Scientist: The target is N-acetylgalactosamine-specific phosphotransferase enzyme IIB component 1 from Escherichia coli.

Target sequence: MTSPNILLTRIDNRLVHGQVGVTWTSTIGANLLVVVDDVVANDDIQQKLMGITAETYGFGIRFFTIEKTINVIGKAAPHQKIFLICRTPQTVRKLVEGGIDLKDVNVGNMHFSEGKKQISSKVYVDDQDLTDLRFIKQRGVNVFIQDVPGDQKEQIPD

Starting minibinder: GPKKTALNMKRLIEDDKDELMELQFLKTIVEGRIKDKGGKEPEPLMIKAILKLYIKQTQAKIAAATAARAAFMAKHGLTEAEVDAVSFN

Here is the predicted structure of the unmutated complex.
């Protein structure tokens, strides 16, 4: 079994949106977006909305639960250049715990909510978020904060 | 502190404004597809109706949050310059 061609995994609370999603896909050379979110995987309307973006810009899109991702991502064809999109660090941690070999994890957009503190211009985290990000980093994954491809990469706090 | 709270309220409003822009962009795309296909396909019409609803809801959320933040700033005697000076460096 060959390793799937996962070019980047991004954490973004808005999953697939506008020019930010399109710019990343183009920059990394992906042709398939895989949205990993248990809620969206069962929400036909959200899938149709995100599908409009993918269709408009000519890339493929799939919507999987965490469990389905773990079970099927290793079966991706060699020509599938995958961009994984996750809502939260907890999702990415579950993928790593499920045995998926991730090389790069981009912390892109994490919204403010009560109990979270700002660690970058568009990144707010609570203690659980940091615990999960540190877990991912400890497993040898390159974890970096970057909103758009032209921005300077930042490290998560130790 | 009240300056940090007002900054966080501003970020929430900006997040909602970004969402509104995305919904409006999607609606424009869907309107183009309806026009290109003669205006009678049921799925694009359904998606347009959903987008109109989400836009209305998001506009209402922004208006309410903006009013609440203005009231909070007035209560605490805050200016935008003071709040912006607290921004993450």

Colleague: All structures and binding outcomes here are computed predictions, not measurements.

Scientist: The binder's Glu22 lies against target His17 and hydrogen-bonds to the backbone of target Gly18. Would p.Glu22Asp loosen its grip?

Colleague: No, the predicted grip stays about the same, so the start remains our reference. Asp22 forms a salt bridge with target Arg14 and a hydrogen bond with His17, which may offset the lost backbone bond.

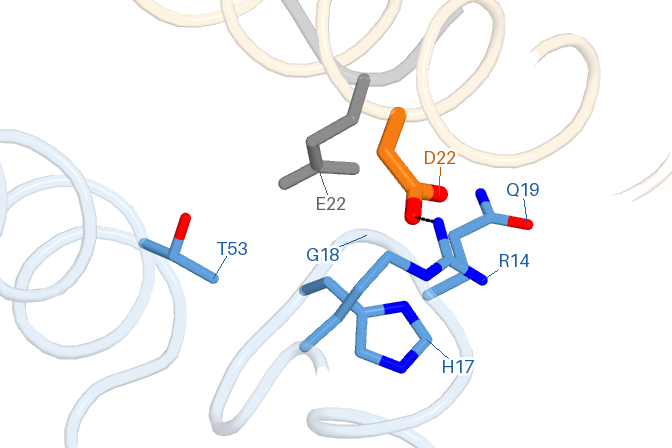
The p.Glu22Asp mutation, with the old side chain gray, the new one orange, and target residues including Arg14, His17 and Gly18 blue. Throughout, dashed lines are the polar contacts of just the one model drawn; the text counts only contacts that most of the models share.

Scientist: Binder Asn8 touches target Phe112. Does p.Asn8Met make a stronger binder or a weaker one?

Colleague: A weaker one, as modelled. Methionine still meets Phe112, and the contacts don't explain the drop.

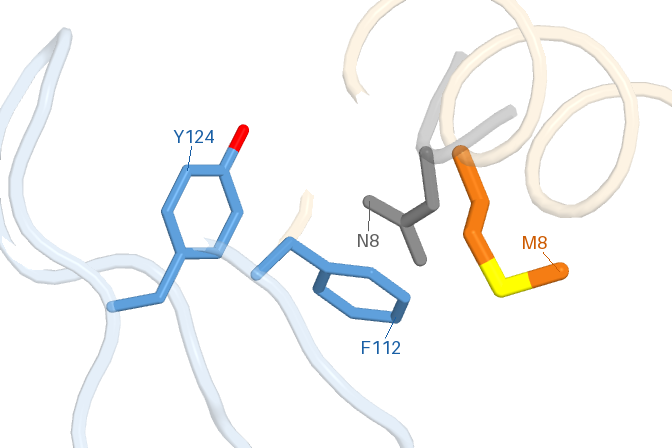
The p.Asn8Met mutation beside target Phe112 and Tyr124.

Scientist: Binder Asp18 has a backbone hydrogen bond with target Arg14, and binder Phe88, in a loop, rests on target Gln118, Ile119 and Ser120. Is p.Asp18Glu/p.Phe88Leu worse than the reference?

Colleague: No, it is predicted to be about equivalent. Glu18 forms salt bridges with target Arg14 and Lys122, while Leu88 keeps only Gln118. A gain and a loss may cancel.

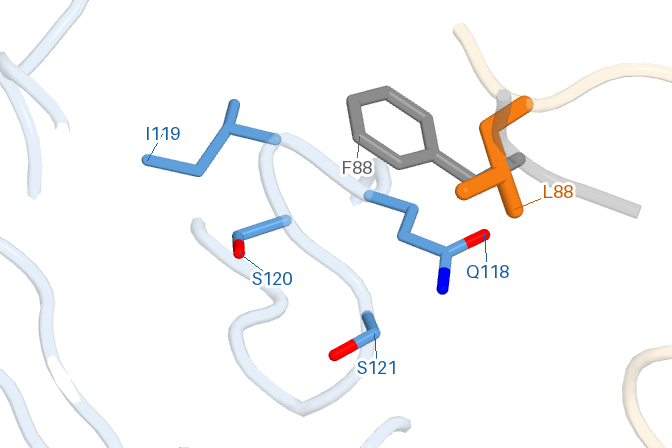
The p.Phe88Leu mutation beside target Gln118, Ile119, Ser120 and Ser121.

Scientist: Leu51, in the binder's second helix, sits against target Leu49. True or false: p.Leu51Val strengthens binding.

Colleague: False; predicted binding gets weaker. Valine hardly reaches Leu49, and binder contacts with target Lys48 and Ile52 are lost elsewhere. This hydrophobic stretch of target helix probably needs leucine's length.

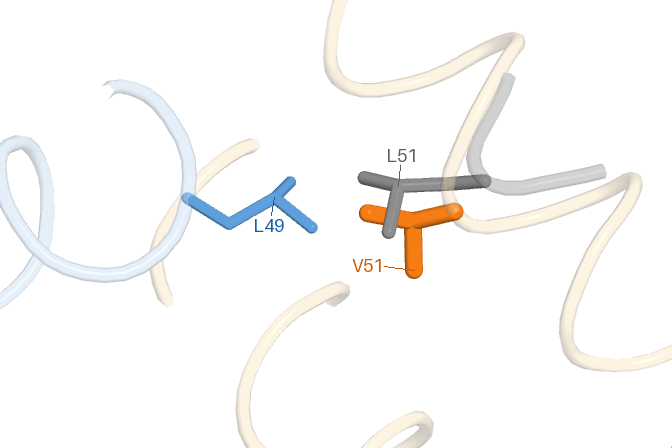
The p.Leu51Val mutation beside target Leu49.

Scientist: On that target helix, Ile52 meets binder Leu26, and Leu49 meets binder Tyr54. Is p.Leu26Val/p.Tyr54Ile an upgrade or a downgrade?

Colleague: A large predicted downgrade. Val26 still touches Ile52, but Ile54 only grazes Leu49. Smaller, beta-branched side chains may cover the patch poorly and suit the binder's helices less, though neither mutation can be blamed alone.

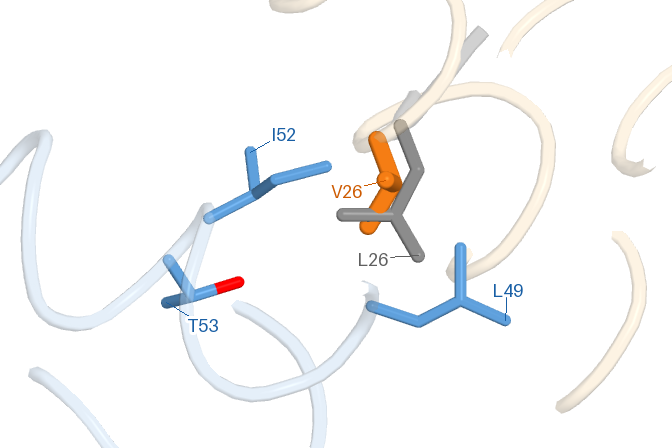
The p.Leu26Val mutation beside target Leu49, Ile52 and Thr53.

Scientist: Suppose someone swaps in p.Glu22Leu/p.Arg33Lys, replacing the acid by target His17 and Gly18 and the arginine paired with target Glu55. Would that be an upgrade?

Colleague: No, a steep downgrade in computed binding. Lys33 keeps the salt bridge, and Leu22 touches His17 but loses the bond to Gly18. The binder's first helix also loses contacts with target His111 and Phe112. Removing the acid from a polar site is a plausible cause, but it isn't isolated.

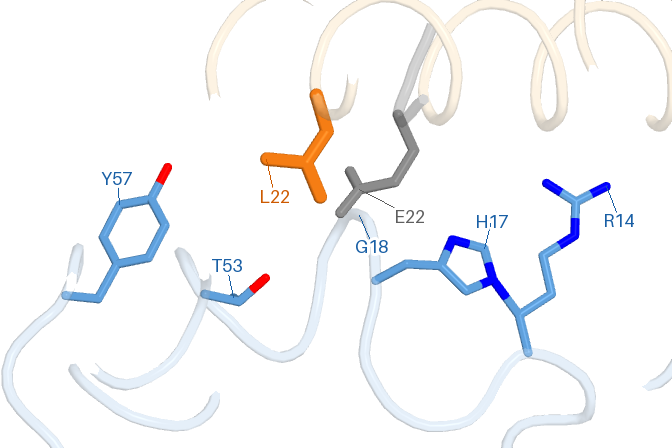
The p.Glu22Leu mutation beside target Arg14, His17 and Gly18.

Scientist: Take p.Glu22His/p.Ile29Tyr, replacing that same acid and an isoleucine resting on target Ile52. Would the binder lose grip?

Colleague: Yes, its modelled grip loosens greatly. His22 hydrogen-bonds to target Thr53 and Tyr29 to target Glu55, yet contacts with target His111 and Phe112 again disappear. The lost charge, the added bulk or both may shift the binder.

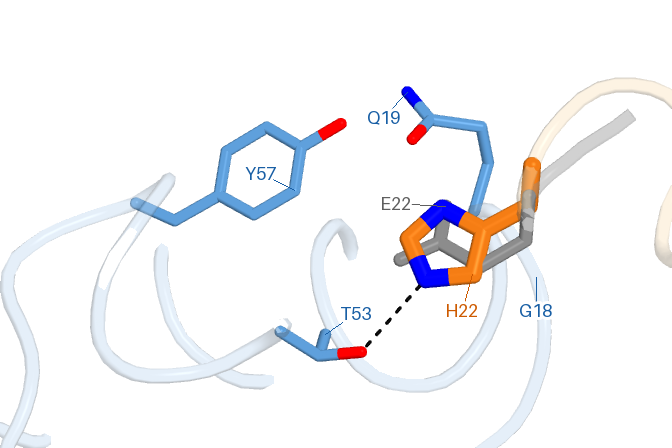
The p.Glu22His mutation near target Gly18, Gln19, Thr53 and Tyr57, with the old binder overlaid on the new pose.

Scientist: Binder Asp15 touches target His111, while Glu22 meets target His17 and Arg33 pairs with target Glu55. Is p.Asp15Asn/p.Glu22Asp/p.Arg33Ile stronger or weaker than the reference?

Colleague: Neither; predicted binding is comparable. Asn15 adds a hydrogen bond to the backbone of target Phe112, and Asp22 pairs with target Arg14. Ile33 gives up the salt bridge and just brushes target Ile52 and Thr56, perhaps offsetting those additions.

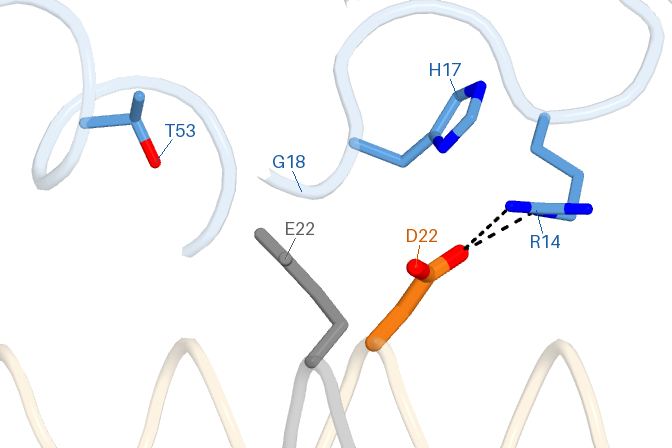
The p.Glu22Asp mutation beside target Arg14, His17, Gly18 and Thr53.

Scientist: Binder Arg11 leans on target Tyr124. Is p.Arg11Gln/p.Arg33Ile, which also replaces the partner of target Glu55, worse at binding?

Colleague: Yes, slightly worse in the prediction. Gln11 keeps Tyr124, but Ile33 finds no lasting partner, and binder Tyr54 leaves target Leu49. The lost salt bridge may go uncompensated in this round, though either mutation could matter.

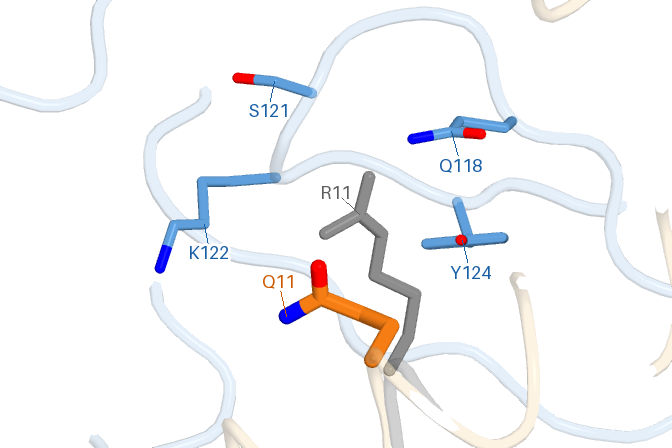
The p.Arg11Gln mutation beside target Gln118, Ser121, Lys122 and Tyr124.

Scientist: Binder Ile29 contacts target Ile52, and Phe88 covers target Gln118 through Ser120. True or false: p.Ile29Thr/p.Phe88Thr strengthens binding.

Colleague: False; binding is expected to weaken. Thr29 touches target Ile52 and Thr56, but Thr88 has no consistent contact, and binder Leu26 and Tyr54 lose their hold on the target helix. Reduced nonpolar surface at either position could be responsible.

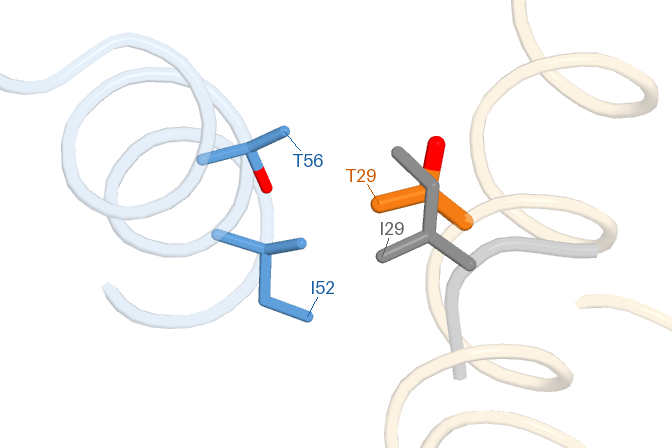
The p.Ile29Thr mutation beside target Ile52 and Thr56.

Scientist: Back at binder Asn8, against target Phe112, is p.Asn8Asp an upgrade or a downgrade?

Colleague: A slight predicted upgrade, and it becomes the reference. Asp8 keeps Phe112 and adds a hydrogen bond to target Tyr124, while binder Lys4 bonds to target Gln118. Those polar links may supply the gain.

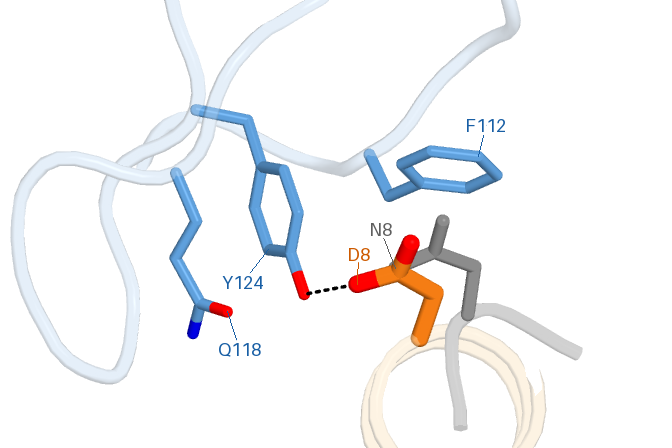
The p.Asn8Asp mutation beside target Phe112, Gln118 and Tyr124.

Scientist: Suppose we add p.Asp15Asn/p.Arg33Ile/p.Phe88Asp. The old residues meet target His111, Glu55 and Gln118 through Ser121, respectively. Would that be an upgrade?

Colleague: Yes, a predicted upgrade, and all three carry forward. Asn15 bonds to the backbone of target Phe112, and Ile33 skims target Ile52 and Thr56. Asp88 lies against target Lys117 and hydrogen-bonds to the backbone of target Gln118. An acid plausibly suits the nearby lysine, but this round doesn't separate the three contributions.

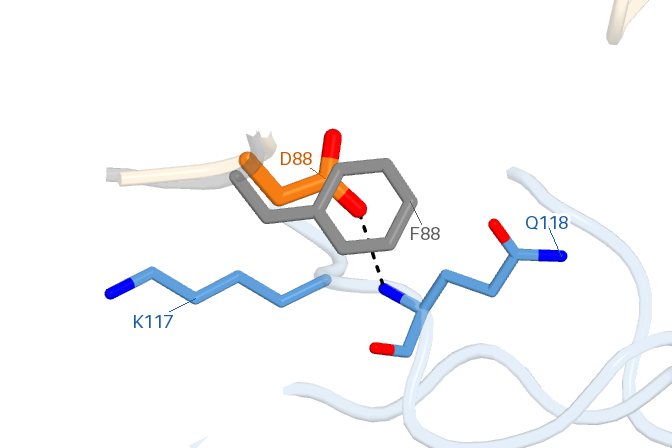
The p.Phe88Asp mutation near target Lys117 and Gln118, with the old binder overlaid on the new pose.

Scientist: In this reference, binder Asp8 touches only target Phe112. Would p.Asp8Phe loosen the grip?

Colleague: No, the computed grip is essentially unchanged, so Asp8 stays. Phe8 meets the same partner, and pairing the aromatic rings apparently brings no net benefit.

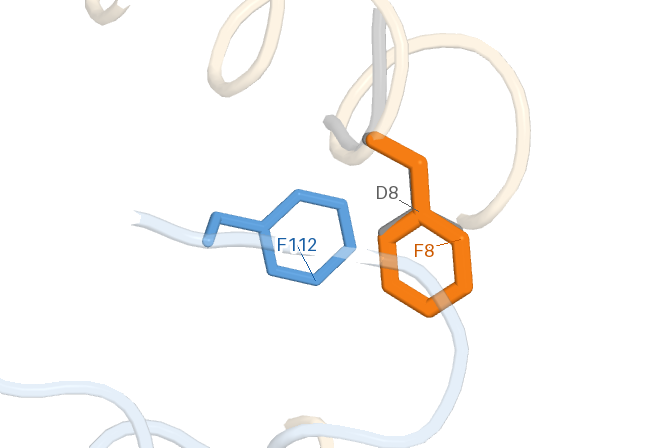
The p.Asp8Phe mutation beside target Phe112.

Scientist: Binder Ile29 now touches target Ile52 and Thr56, and Ile47, on the binder's second helix, also meets Ile52. Is p.Ile29Leu/p.Ile47Leu stronger or weaker?

Colleague: Stronger by prediction, making it the new reference. Leu29 spans target Ile52, Thr53, Thr56 and Tyr57, while Leu47 reaches target Lys48 and Ile52. Binder Lys37 also gains a salt bridge with target Glu55. Leucine branches farther from the backbone and favors helices, which may improve the fit at either site.

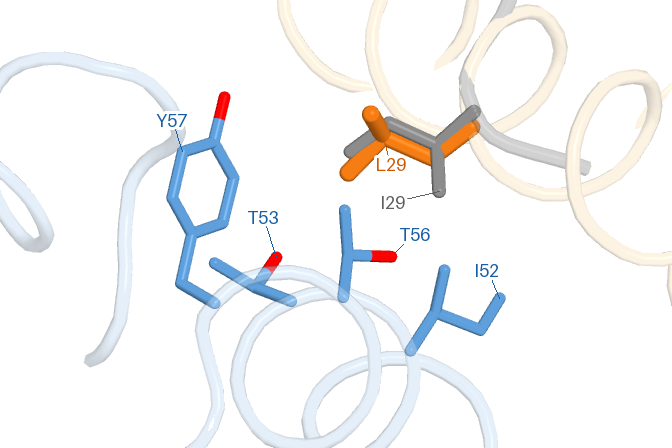
The p.Ile29Leu mutation beside target Ile52, Thr53, Thr56 and Tyr57.

Scientist: Binder Asp8 still meets target Phe112, and Glu22 meets target His17 and Gly18. Is p.Asp8Asn/p.Glu22Asp worse than the reference?

Colleague: No, it is predicted to be slightly better, and both mutations are kept. Asn8 stays on Phe112, while Asp22 touches His17 and forms a salt bridge with target Arg14. Neither residue showed an advantage alone earlier, so the gain may depend on the surrounding mutations.

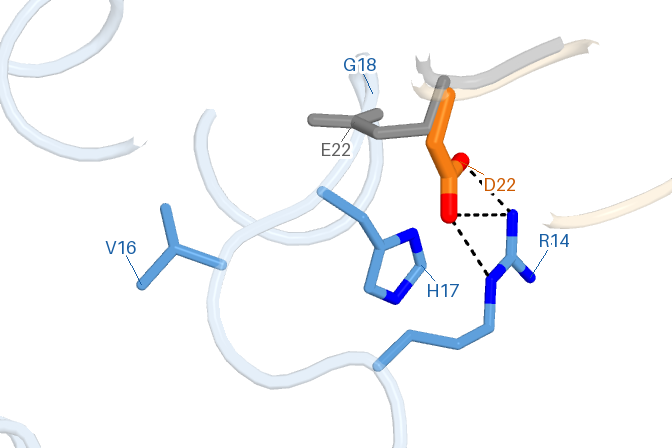
The p.Glu22Asp mutation beside target Arg14, Val16, His17 and Gly18.

Scientist: Which design is best overall?

Colleague: This one, predicted to bind far better than the start. It carries p.Asp15Asn/p.Glu22Asp/p.Ile29Leu/p.Arg33Ile/p.Ile47Leu/p.Phe88Asp, with position 8 back to asparagine.

Its sequence: GPKKTALNMKRLIENDKDELMDLQFLKTLVEGIIKDKGGKEPEPLMLKAILKLYIKQTQAKIAAATAARAAFMAKHGLTEAEVDAVSDN

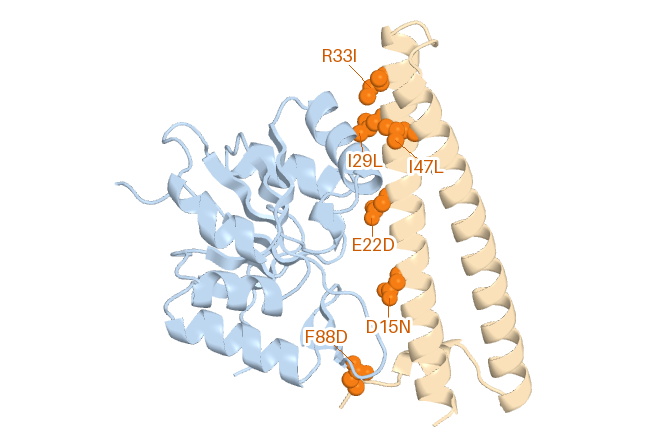
The final complex, with the target pale blue, the binder pale orange, and side chains that differ from the start as orange spheres.

Scientist: So what does this target want from a binder?

Colleague: The predictions favor hydrophobic coverage of the target helix around Leu49 and Ile52, with leucines at binder positions 26, 29, 47 and 51. They favor acids at binder positions 18 and 22, facing target Arg14. Binder Asn8, Arg11, Leu12 and Asn15 cover the target's His111, Phe112 and Tyr124, while binder Asp88 sits by target Lys117.

They disfavor methionine at binder position 8 and valine at 51. On evidence from paired mutations only, they also argue against removing the acid at 22, shrinking 26 and 54 together, or placing threonine at both 29 and 88.